# A nanobody against a DUF4339 domain-containing protein

## The starting interface

The starting design is a 120-residue nanobody that meets its target, a DUF4339 domain-containing protein from a Chthoniobacterales bacterium, mainly through CDR2 and CDR3. All structures and outcomes here are computed, and none comes from measurement.

Target sequence: MSRRETPMTRWYWKQIGGTLIEEFCAVERVIGERGGRWIDGIIIKGGAFKIARQSEVDVAGKDIIVIQAKDSRLGMYVMGQTFFSATLMETFKPRSIESIALVAHDDSVLGPIFRSHDRMRVVVCPEEVMIRARMRFFVRKEGISEGPFSETELLRRVEDGQVEHSTPCRRSDEEEWSTVAELLLAREQKEGSQPK

Starting nanobody: QVQLQESGGGLVQAGGSLRLSCAASGSISEIEGMGWYRQAPGKQRELVAHSGPYSPPTYADSVKGRFTISRDNAKNTVYLQMNSLKPEDTAVYYCNALAQLPNGADYPYWGQGTQVTVSS

Numbering is sequential along each chain, with no antibody scheme applied. CDR2 covers the end of a target helix, at Gln15 and Ile16, and reaches the loops bearing Gly17, Gly18, Lys45 and Phe49. In CDR3, Leu98 rests on target Trp11, Tyr12 and Gln15, while residues 106 to 108 follow the target strand that runs from Arg121 to Val124.

Each mutant is built on and compared with the baseline, the best design up to that point. Substitutions always refer to the binder.

## CDR3 and the target strand

The first mutant is p.Gly33Asp/p.Asp106Leu. Gly33, in CDR1, only grazes target Gln15. Binder Asp106 forms a salt bridge with target Arg121, pairs its backbone with Val122 and Val124, and lies against Val123. The combination is predicted to destabilize the complex severely. No reliable binding arrangement emerges, so the cost of the lost charge pair cannot be separated from that of placing an acid at position 33.

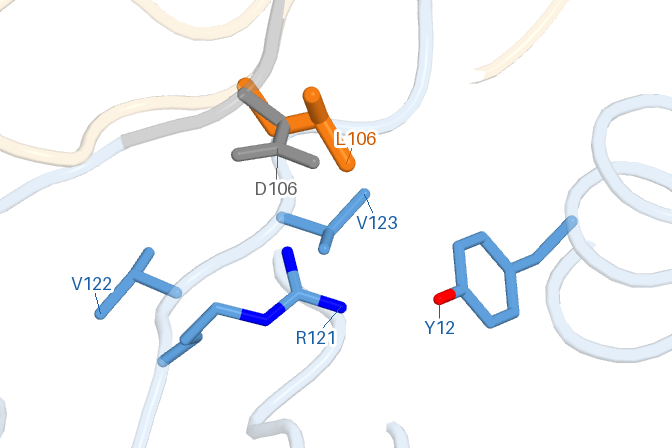
p.Asp106Leu is overlaid on the baseline pose near target Arg121, Val122 and Val123, with the old side chain gray, the new one orange and target residues blue. Only one of the repeated predictions is pictured each time, with dashes for its possible hydrogen bonds; some don't hold up in repeat predictions, and the text doesn't count them.

In p.Gln100Glu/p.Asp106Ser, the same aspartate is replaced along with Gln100, a CDR3 residue in faint contact with target Arg121. Predicted binding is far weaker. The mutant cannot be placed with confidence, and either substitution could be responsible.

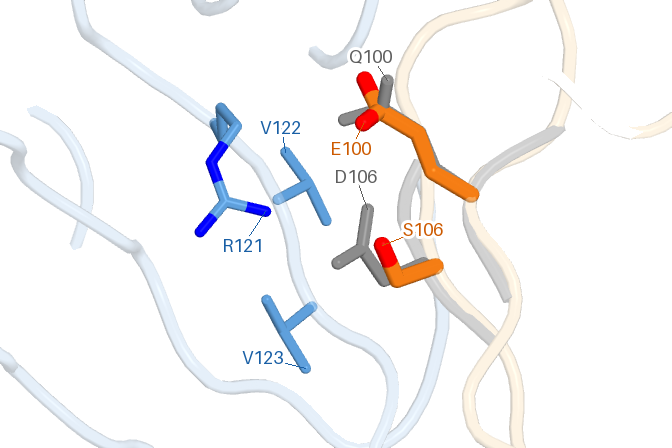
p.Gln100Glu/p.Asp106Ser is overlaid on the baseline pose beside target Arg121, Val122 and Val123.

The mutant p.Gly104Ile/p.Pro108Ser alters a glycine that brushes target Arg115 and Val122 and a proline that sits against target Trp11 and Pro126. It is predicted to be highly damaging, again with an uncertain pose. Isoleucine may restrict a bend that glycine allows, or serine may be a poor partner for the two nonpolar rings.

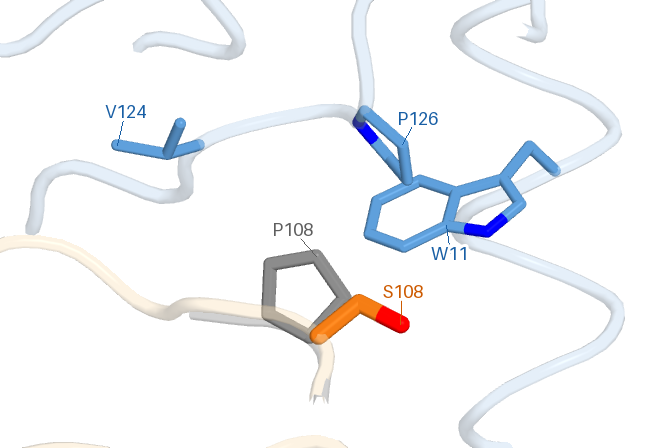
p.Pro108Ser is overlaid on the baseline pose near target Trp11, Val124 and Pro126.

## Around target Ile16 and Arg121

The CDR2 substitution p.Pro53Ile replaces a proline that leans on target Ile16. Predicted binding is weaker. Ile53 gains a backbone hydrogen bond with Ile16, but binder Ser55 loses its bonds to the backbone of target Gly18 and Gly47. Removing the proline ring may let this version of the loop rearrange at its neighbor's expense.

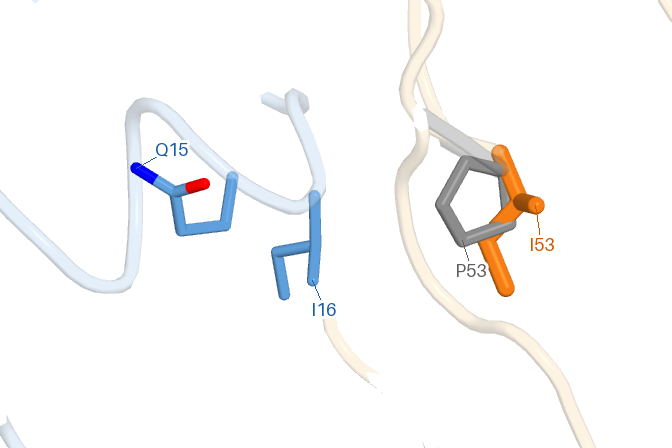
p.Pro53Ile is shown beside target Gln15 and Ile16.

On its own, p.Gln100Glu puts a negative charge where glutamine just reaches target Arg121. This is predicted to destabilize the complex greatly. No dependable pose remains to show why, although acid and arginine would seem natural partners. Glutamate alone could thus account for the earlier result with p.Gln100Glu/p.Asp106Ser.

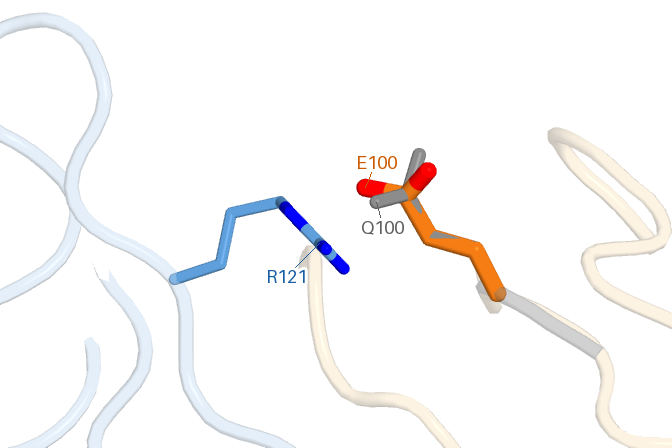
p.Gln100Glu is overlaid on the baseline pose next to target Arg121.

The substitution p.Tyr54Glu removes a CDR2 ring that contacts target Ile16, Lys45 and Ile65, at a position whose backbone bonds to Ile16, Gly18 and Gly46. Predicted binding is much weaker, and the placement becomes unreliable. A charged side chain probably cannot replace the ring's broad cover of nonpolar surface, even with a lysine nearby.

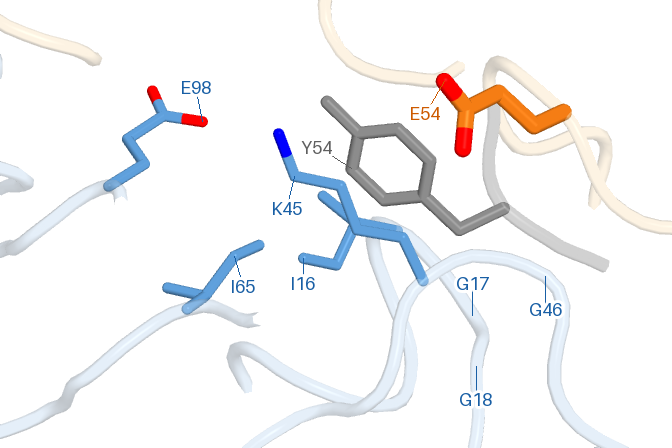
p.Tyr54Glu is overlaid on the baseline pose among target residues including Ile16, Lys45 and Ile65.

## CDR2 and the rim of the site

The mutant p.Gly52Pro/p.Ala105Thr changes two lightly engaged residues. Gly52 skims target Gln15 and Ile16, and Ala105 skims target Asp106, Arg115 and Val122. The pair is predicted to stabilize the complex and becomes the baseline. Pro52 presses against Ile16 and Gly17, while Thr105 hydrogen-bonds to target Asp106 and Arg115 and contacts Val122. The pose shifts, and binder Tyr54 gives up its bonds to Gly18 and Gly46 and its contact with Ile65. Proline may stiffen CDR2 and threonine may suit a site that is part polar and part nonpolar, but their contributions are not separable.

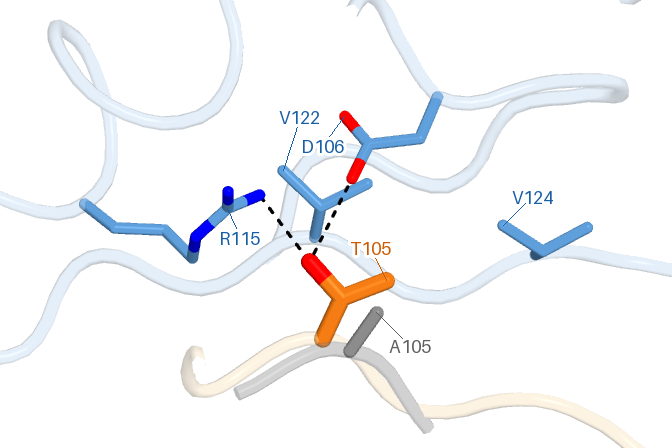
p.Ala105Thr is shown with target Asp106, Arg115, Val122 and Val124.

Tyr54, now lying across target Ile16, Gly17 and Lys45 with a backbone bond to Ile16, is exchanged in p.Tyr54Val. The change is predicted to be damaging. Valine makes only marginal contact with Ile16 and Gly46, and binder Ser55 slips off target Phe49. Taken with the glutamate result, this suggests that the position needs the size of the ring as well as its nonpolar character.

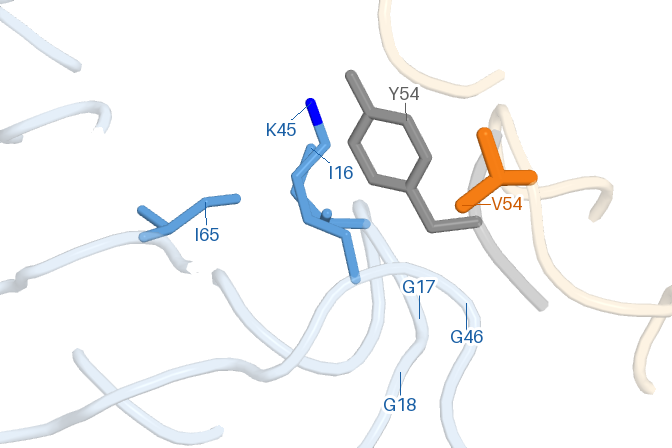
p.Tyr54Val is shown among target residues including Ile16, Gly17, Lys45 and Gly46.

In CDR1, p.Glu32Leu replaces an acid that lies just within reach of target Ile16 and Arg121. It is predicted to be advantageous and is carried into the baseline. Leucine touches the same residues just as lightly, so the contacts do not explain the gain. An uncharged side chain may simply be easier to shield from water beside Ile16.

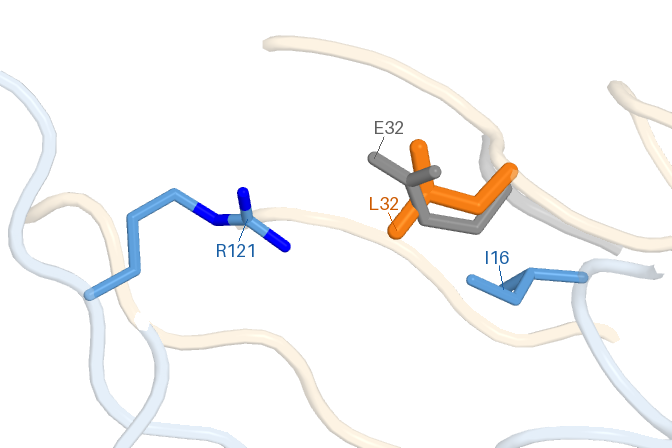
p.Glu32Leu is shown near target Ile16 and Arg121.

The mutant p.Gly33Ala/p.Gln100Glu alters residues that still only graze target Gln15 and Arg121, respectively. Predicted binding is far weaker. Ala33 adds no real contact, and binder Pro52 leaves target Gly17. Glu100 does form a salt bridge with Arg121, yet it remains the likelier cause, given its effect alone. The bridge may not repay the cost of taking the charge out of water.

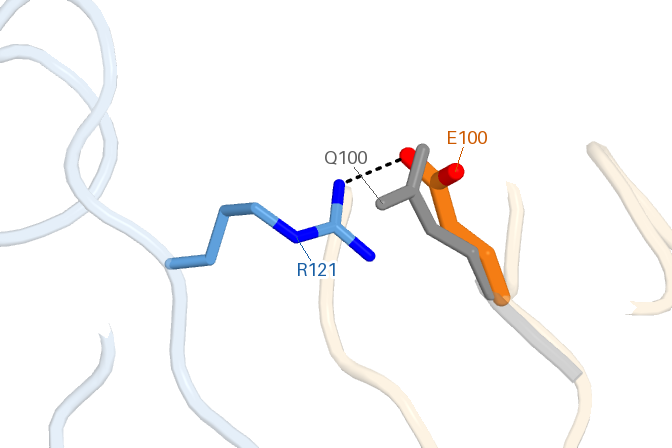
p.Gln100Glu is shown with target Arg121.

In p.Gly33Ala/p.Ser55Gly, the same alanine near target Gln15 accompanies removal of a serine that bonds to the target Gly18 backbone and touches Phe49. The pair is predicted to be tolerated, with no clear gain, and the baseline stands. Gly55 has no lasting contact, binder Pro52 and Tyr54 both leave Gly17, and Tyr54 loses its bond to Ile16. These contacts appear dispensable here, and the result further implicates Glu100 in the preceding mutant.

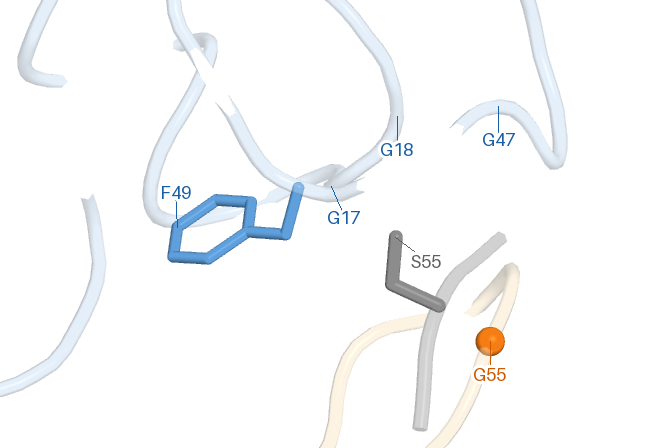
p.Ser55Gly is shown near target Gly17, Gly18, Gly47 and Phe49.

## The helix face and the adjoining strand

The mutant p.Pro52Ser/p.Leu98Phe replaces the proline on target Ile16 and Gly17 and the leucine on target Trp11, Tyr12 and Gln15. It is predicted to destabilize the complex markedly. Ser52 retains only Ile16, whereas Phe98 keeps the leucine's partners and adds Ile16 and Val123, and binder Tyr54 regains its bond to Gly18. The added contacts give no net benefit: the ring may crowd the site, or CDR2 may lose its rigidity.

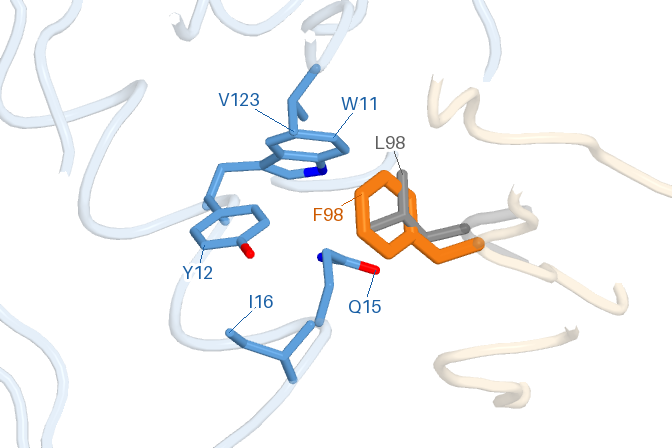
p.Leu98Phe is shown among target Trp11, Tyr12, Gln15, Ile16 and Val123.

Along the strand, p.Asp106Asn/p.Tyr107Leu changes the aspartate that pairs with target Arg121 and the tyrosine that rests on target Val124. Predicted binding is essentially unchanged, and neither substitution is kept. Asn106 loses the salt bridge but preserves the backbone bonds to Val122 and Val124 and the contact with Val123, and Leu107 still covers Val124. Binder Thr105 and Pro108 lose touch with Val122 and Trp11, respectively. Backbone pairing appears to matter more here than charge.

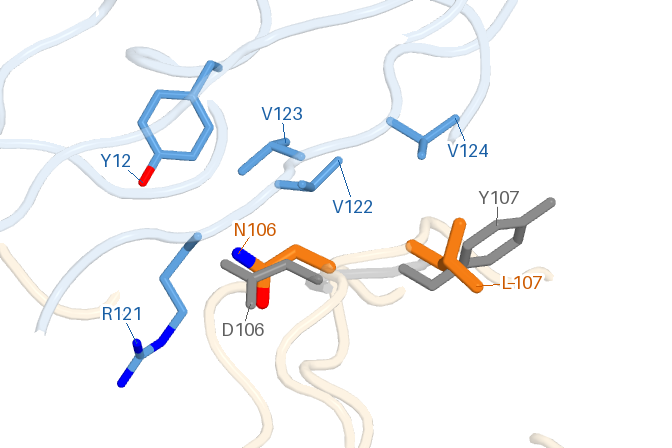
p.Asp106Asn/p.Tyr107Leu is shown along the target strand from Arg121 to Val124.

The mutant p.Pro53Ile/p.Asp106Ser replaces the proline against target Ile16 and the aspartate bridged to target Arg121. Predicted binding is stronger, and this becomes the baseline. Ile53 both contacts Ile16 and bonds to its backbone, while Ser106 keeps the strand pairing without the salt bridge. Binder Leu32 now settles on Ile16, and Gly104 adds a backbone bond to Val122. Ile53 alone was unfavorable in the starting design, so either its new surroundings, which include Pro52 and Leu32, suit it better, or the smaller Ser106 supplies the gain by allowing closer pairing.

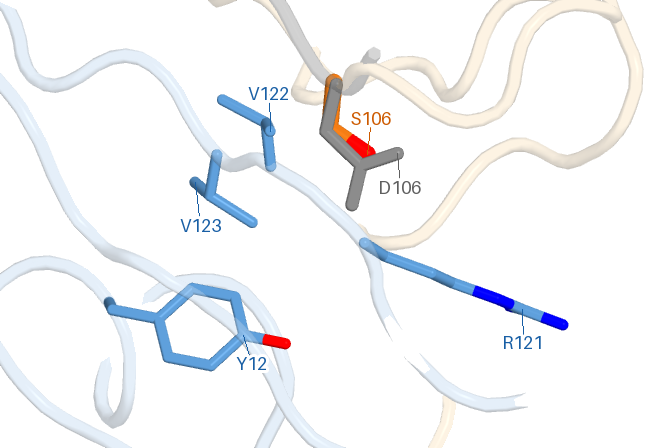
p.Asp106Ser is shown with target Tyr12, Arg121, Val122 and Val123.

The substitution p.Ile53Gln puts a polar side chain at the position that touches and bonds to target Ile16. It is predicted to be tolerated without improving the complex, so isoleucine stays. Gln53 keeps the backbone bond but loses the side-chain contact. Elsewhere, binder Gly104 loses its bond to Val122 and framework Gln44 parts from target Gln189. Position 53 may contribute chiefly through its backbone NH, which proline lacks.

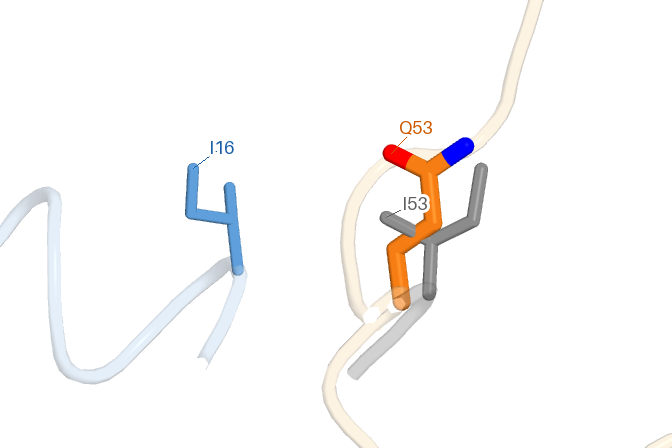
p.Ile53Gln is shown beside target Ile16.

## The resulting interface

The best design overall carries p.Glu32Leu/p.Gly52Pro/p.Pro53Ile/p.Ala105Thr/p.Asp106Ser. Its predicted binding is far stronger than that of the starting design, and its interface is modelled with confidence. Beyond the CDRs, framework Tyr37 and Trp110 touch target Gly192, and Gln44 touches target Ala186 and Gln189.

Final nanobody: QVQLQESGGGLVQAGGSLRLSCAASGSISEILGMGWYRQAPGKQRELVAHSPIYSPPTYADSVKGRFTISRDNAKNTVYLQMNSLKPEDTAVYYCNALAQLPNGTSYPYWGQGTQVTVSS

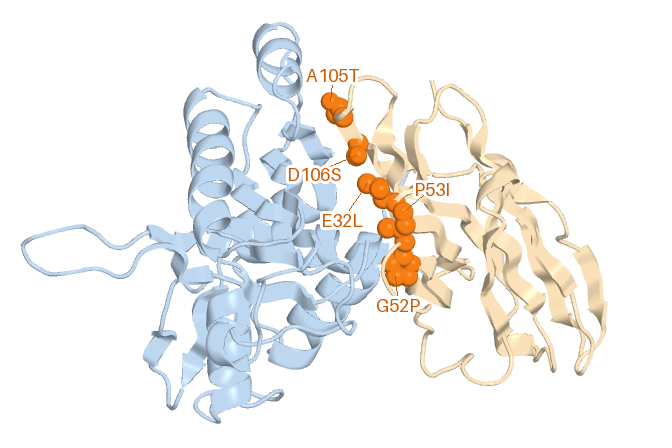
The whole final complex is shown with the target pale blue, the binder pale orange and the side chains that differ from the start as orange spheres.

## What the target asks of a binder

The predictions favor a binder that surrounds target Ile16 with largely nonpolar residues: leucine at 32, proline at 52 and a large ring at 54. Position 53 accepts isoleucine or glutamine in the final setting, each bonding through its backbone, and the serine side chain at 55 appears optional.

Along target Val122 to Val124, the predictions favor backbone pairing through Gly104 and a compact polar residue at 106, with threonine at 105 reaching target Asp106 and Arg115. Tyrosine or leucine at 107 can cover Val124. Leu98 and Pro108, both against target Trp11, are best retained, as is Gly104, although each was changed only alongside another substitution.

The predictions disfavor glutamate at 32, 54 and 100, and valine at 54. A salt bridge to target Arg121 appears unnecessary, and close nonpolar contact with well-paired backbone is expected to serve better than added acidic residues.